The DUF3455 domain-containing protein posed a problem of mixed chemistry. Its site offered β-strands on which aromatic and aliphatic side chains lay among threonines and other polar residues, bordered by loops bearing charged groups. A binder had to cover the nonpolar surface without burying polar groups that lacked a partner.

Target sequence: MFPSRTSSLDVIRAMRPGVQRQIAYRAALACAVLMLPFAANAADVTPPSLVPTGAQPFAVTTATGVQMYACEFDSAHRLGWVFQRPNATLYDDAGQVSIQHGAGPSWEAADGSRIVGKVIAQAPSANANSIPQLLLETHSTAEGSLSGVRFVQRLDTAGGTPPSAPCAREHQAGSSPYFARYIFLK

Starting minibinder, 93 residues: DDDDLSDNEEFTEEIFLSFLADFVEENGVEEFFEDDGEEAEFLLSLLMHFYRMLKKRIKSGKALKRQLKKILKTFFKHAREARAAAENNDDFQ

All structures and effects on binding were computed rather than measured. The starting binder met the target mainly through helices 3 and 4 and its C-terminal loop. Each mutant was compared with the parent sequence, the best design up to that point.

H78K, in binder helix 4, was predicted to strengthen binding. The histidine had rested against target G65 alone. The lysine kept that contact, extended across N87, A88 and T89, and formed a hydrogen bond with N87. Its long, flexible chain and terminal amine probably suited this polar stretch of strand. The binder shifted, and its E25 lost contact with target R16. H78K was carried forward into the parent sequence.

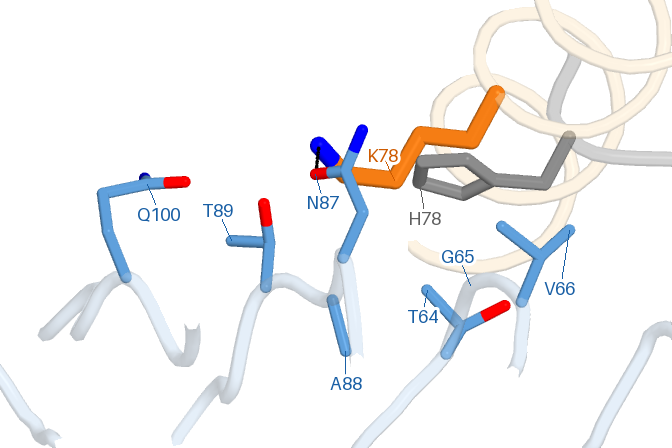
H78K, with the old side chain in gray, the new one in orange, and target residues including G65, N87, A88 and T89 in blue. These views use one predicted model apiece and draw its polar contacts as dashes; the text goes by what most predictions agree on, which may be fewer bonds.

The R52S form of the binder was predicted to grip the target about as tightly as the parent sequence. This helix 3 arginine had only grazed target V33, and the serine made no persistent contact, so there was apparently little to lose. R52 was retained.

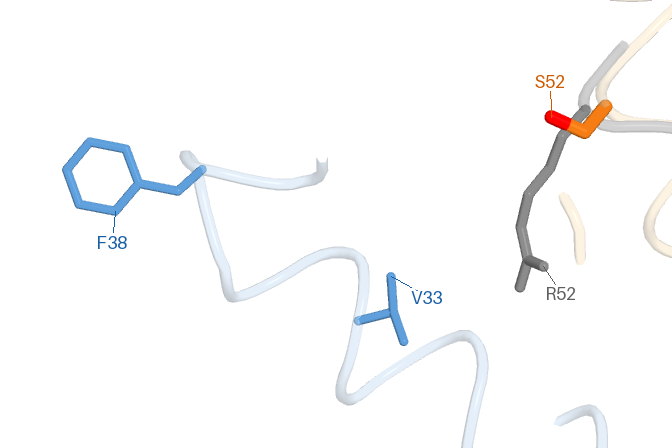
R52S, shown with target V33 and F38.

For mutant E13D, predicted affinity was essentially unchanged. The helix 1 glutamate had brushed target A30 and L34, whereas the shorter aspartate, with the same charge, had no regular partner. The binder moved and its I71 lost contact with target T62, at no evident cost. The mutation was not kept.

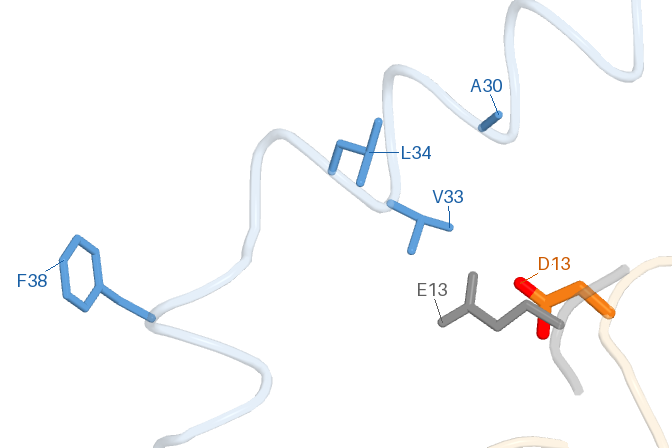
E13D, shown with target A30, V33, L34 and F38.

Bearing T74I in helix 4, the binder was expected to bind less strongly. The threonine had lain against target T64 and Y91 and hydrogen-bonded to Y91. Isoleucine, which has no hydroxyl, kept only the packing with Y91. In the shifted complex, binder R57 and I58 no longer packed against target D93, nor binder K70 against Y91, although binder F50 and Q67 gained contacts with T64 and G95, respectively. A small polar side chain appeared to fit better between these hydroxyl-bearing target residues, and T74 stayed.

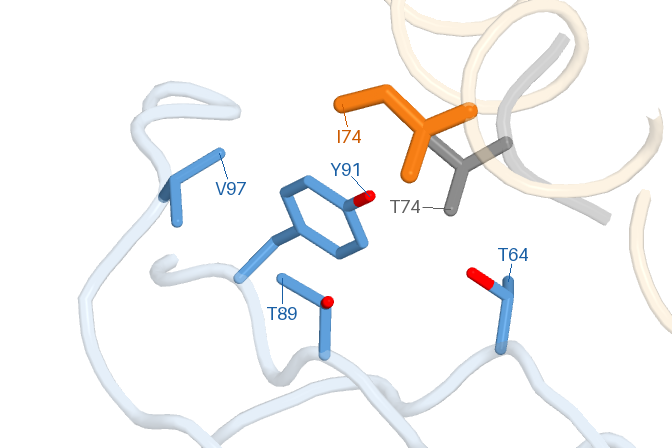
T74I, shown with target T64, T89, Y91 and V97.

E41Q, in binder helix 3, left predicted binding much as it was. The glutamate had leaned on target R26, which the neutral glutamine only skimmed, while a shift brought binder A86 against target A173. Either the negative charge near R26 contributed little or the new contact offset its removal. The parent sequence was unchanged.

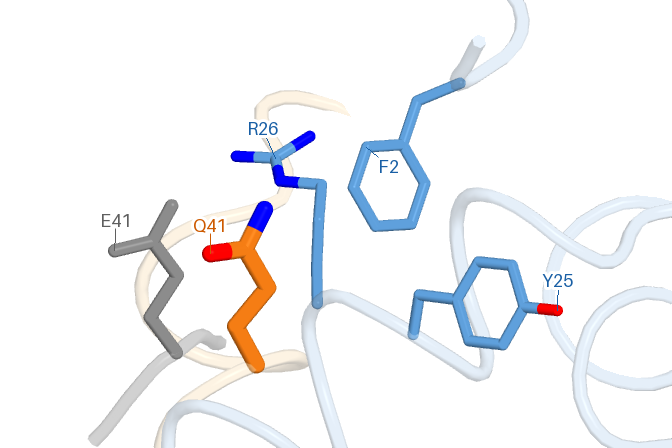
E41Q, shown with target F2, Y25 and R26.

The F75P form gripped the target far less tightly in the prediction. The helix 4 phenylalanine had covered target P177 and F179, whereas the proline touched T64 and F179. The binder repositioned and gained some contacts, but its L47, I58 and K70 lost their packing against target F179, D93 and Y91, respectively. Proline lacks the backbone amide hydrogen that a helix needs, so a disturbance of helix 4 was a plausible cause. The mutation was discarded.

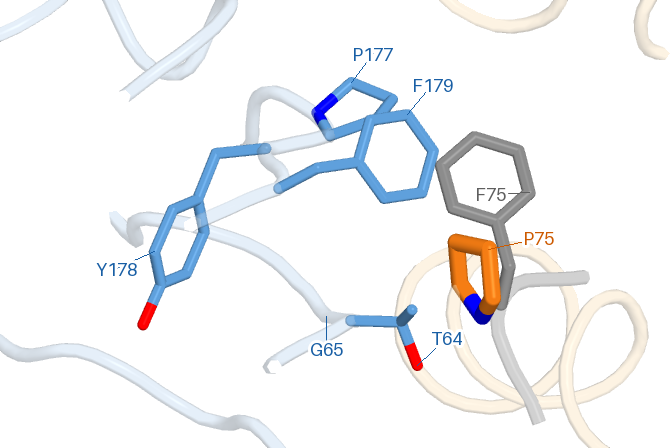
F75P, shown with target T64, P177 and F179.

Mutant Q67R showed a loss of predicted affinity. In helix 4, the glutamine had hydrogen-bonded to the backbone of target D92 and rested against D93. The arginine bonded to the D93 backbone instead and spread over D93, A94 and G95. Meanwhile, binder I58, I71 and K78 parted from target D93, T62 and G65, respectively. Accommodating the longer side chain at this loop may have displaced the helix, outweighing any attraction to the aspartates. Q67 was retained.

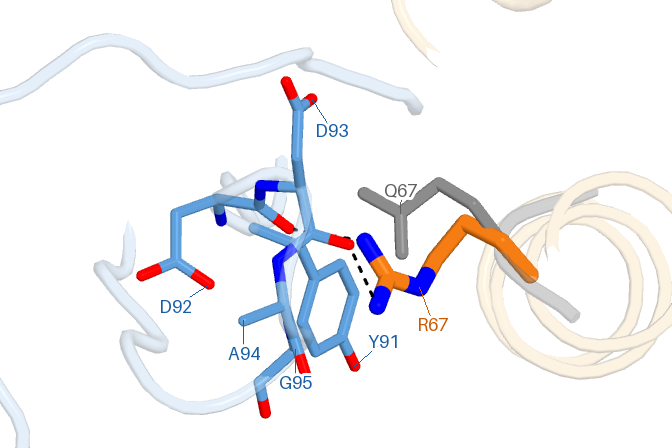
Q67R, shown with target D92, D93, A94 and G95.

With K78Q, the binder was predicted to bind far less strongly. The glutamine made a hydrogen bond to the backbone of target G65 but gave up the lysine's packing along G65, N87, A88 and T89 and its bond to N87. The binder also shifted, exchanging contacts elsewhere. Like the original histidine, glutamine did not engage N87, which suggested that polarity alone was insufficient and that the reach of lysine, perhaps with its charge, mattered. K78 remained.

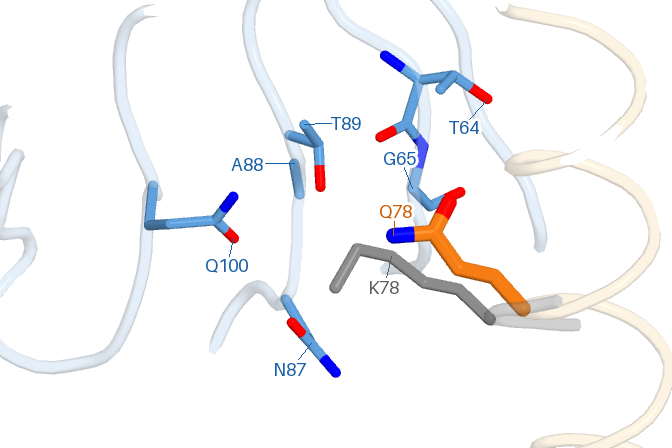
K78Q, shown with target G65, N87, A88 and T89.

F50L, in binder helix 3, strengthened modelled binding. The phenylalanine had contacted target T62 and F179, and the leucine contacted only F179. However, the binder settled differently: its H49 gained a hydrogen bond to target D156 and its M53 reached R181, while its F92 left Q84. The smaller hydrophobic side chain may have let helix 3 seat more favorably, since the local contacts alone did not explain the gain. F50L joined H78K in the parent sequence.

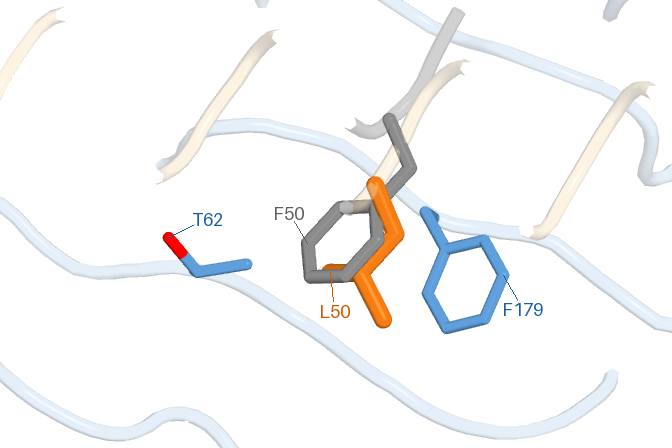
F50L, shown with target T62 and F179.

The F75Y form was expected to hold the target about as tightly as this new parent sequence. Tyrosine preserved the ring's contacts with target P177 and F179 and added G65. With a change in pose, gains included a salt bridge from binder E25 to target R16, while binder H49 lost its bond to D156 and binder K78 left G65. These changes may have balanced, and F75 was kept.

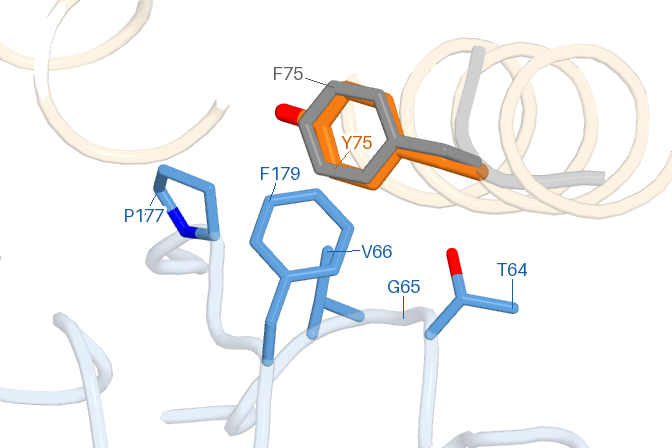
F75Y, shown with target G65, P177 and F179.

Mutant A21N was on a par with the parent sequence in computed affinity. The helix 1 alanine had sat against target I12 and R16, and the larger, polar asparagine met M15 and I23 instead. Binder L44 also reached target Q22, and binder F92 reached Y69 and Q84. The added contacts brought no clear benefit, and the mutation was not adopted.

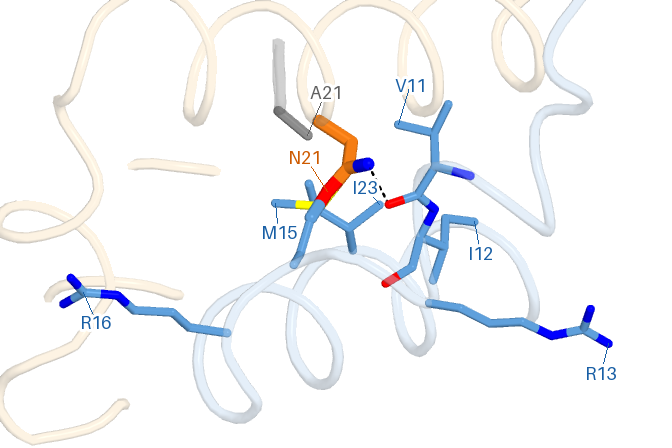
A21N, shown with target I12, M15, R16 and I23.

Carrying I58H, the binder bound with about the same predicted strength. Both residues at this loop position lay against target D93, although the pose changed. That contact apparently did not require an aliphatic side chain. I58 was retained.

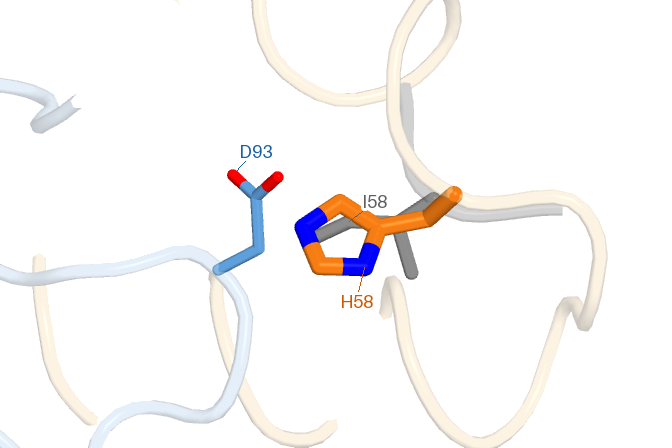
I58H, shown with target D93.

F75S had little effect on computed binding. The serine lost the ring's contact with target P177 but still touched F179 and formed a hydrogen bond with T64, while binder H49 lost its bond to target D156. The new polar interaction may have compensated for the reduced packing. Although the parent sequence had since changed, this tolerance suggested that the proline penalty arose from the backbone more than from removal of the ring. The serine was not carried forward.

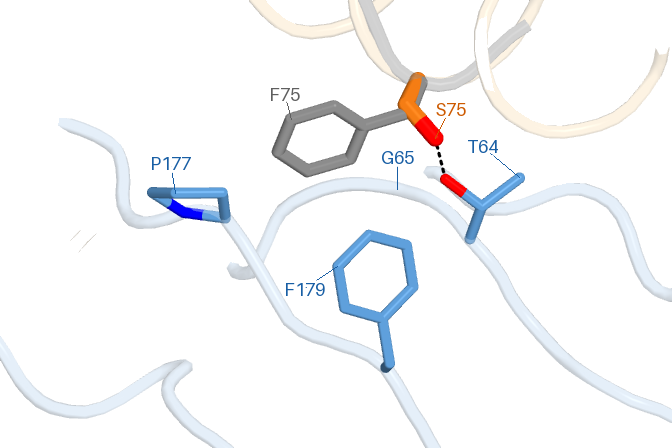
F75S, shown with target T64, P177 and F179.

The I71V form was modelled as gripping the target about as firmly as the parent sequence. The helix 4 isoleucine had spanned target T62, T64 and Y91. Valine, one carbon smaller, touched only T64, to which its backbone also hydrogen-bonded, and binder L46 gained a contact with target G159. A smaller branched side chain thus seemed adequate, but I71 stayed.

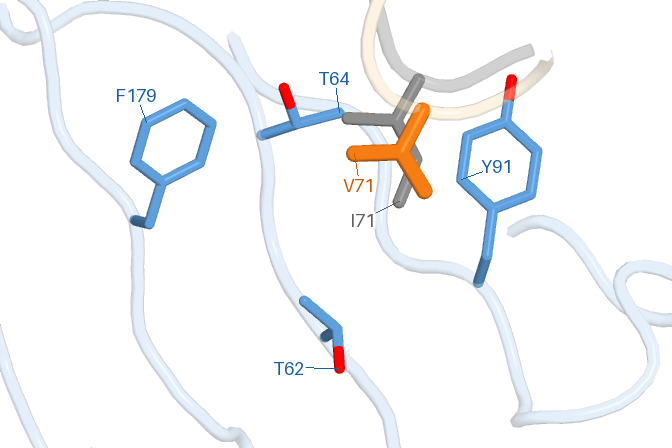
I71V, shown with target T62, T64 and Y91.

For mutant L44I, in helix 3, predicted affinity stayed roughly level. The leucine had made no lasting contact, whereas the isoleucine met target R26 and A27 in a shifted complex. Touching this part of the target appeared to add little, and the parent sequence stood.

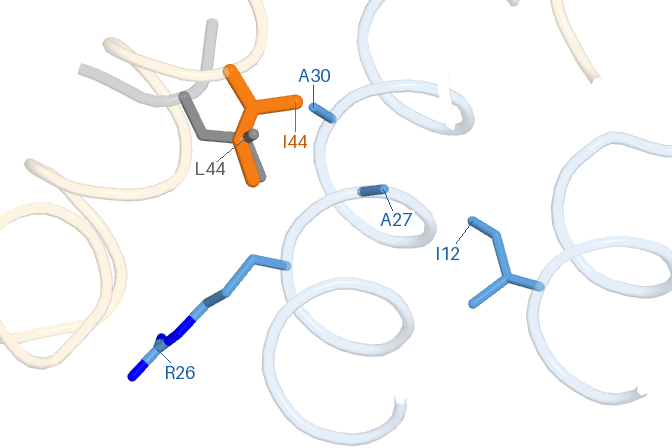
L44I, shown with target I12, R26, A27 and A30.

With D91Y in its C-terminal loop, the binder was expected to bind with similar strength. The aspartate had rested on target H171, and the tyrosine found no stable partner, which implied that the contact was dispensable. D91 was kept.

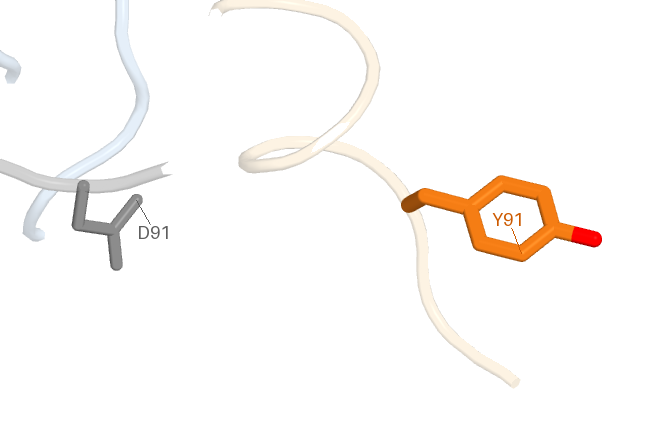
D91Y, with the old binder overlaid on the new pose and no target residue near enough to be drawn.

F75T left modelled binding about where it was. Like serine, threonine hydrogen-bonded to target T64 and kept contact with F179 while losing P177. Binder L46 gained a contact with target G159, and binder N89 lost its hydrogen bond to R169. The result again suggested that a small hydroxyl-bearing residue could stand in for the ring. The mutation was not adopted.

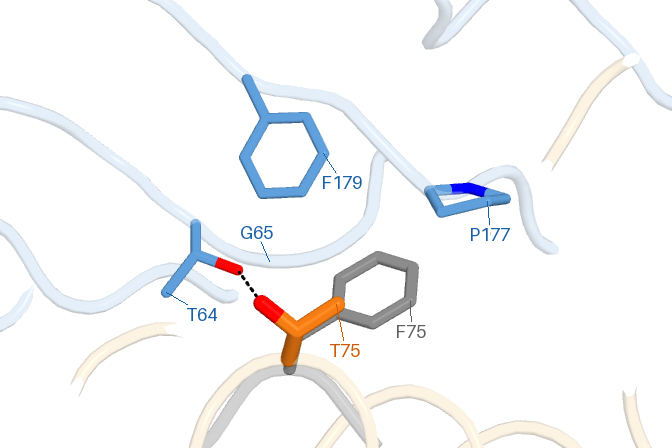
F75T, shown with target T64, P177 and F179.

The best design overall combined H78K and F50L. Its predicted binding was far better than that of the starting binder, and its interface was modelled with confidence.

Final sequence: DDDDLSDNEEFTEEIFLSFLADFVEENGVEEFFEDDGEEAEFLLSLLMHLYRMLKKRIKSGKALKRQLKKILKTFFKKAREARAAAENNDDFQ

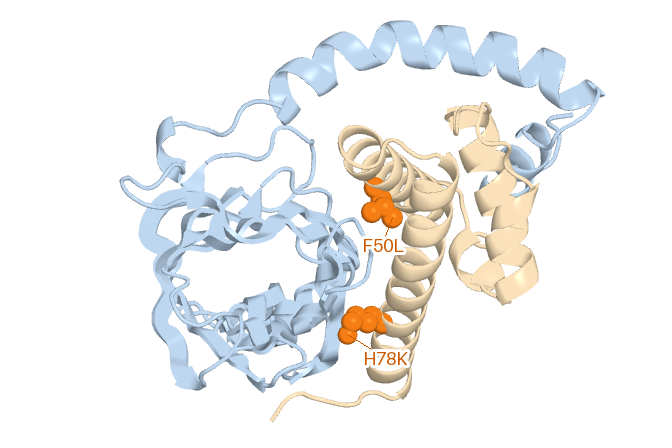
The whole final complex, with the target in pale blue, the binder in pale orange, and the side chains changed by F50L and H78K as orange spheres.

Taken together, the predictions favored a binder with a nonpolar patch over target F179 and well-fitted polar contacts around it. Binder L46, L47, L50 and F75 formed that patch, with leucine preferred to phenylalanine at position 50. Position 75 accepted either an aromatic ring or a small hydroxyl-bearing side chain that bonded to target T64. Elsewhere on helix 4, the preferred residues were lysine at 78 to reach target N87, threonine at 74 to bond with Y91, and glutamine at 67 to meet the backbone of D92 and G95. In the final model, binder H49 also bonded to target D156, and binder K56 and R57 formed salt bridges with D44 and D93, respectively, although these positions were not varied.

The predictions disfavored proline at binder position 75, the shorter, neutral glutamine at 78, the nonpolar isoleucine at 74 and the longer arginine at 67, all within helix 4. The mutations tested at binder positions 13, 21, 41, 44, 52, 58, 71 and 91 made little difference, even where they added contacts. Predicted affinity therefore appeared to depend more on the size, reach and hydrogen bonding of a few side chains than on simply touching more of the target.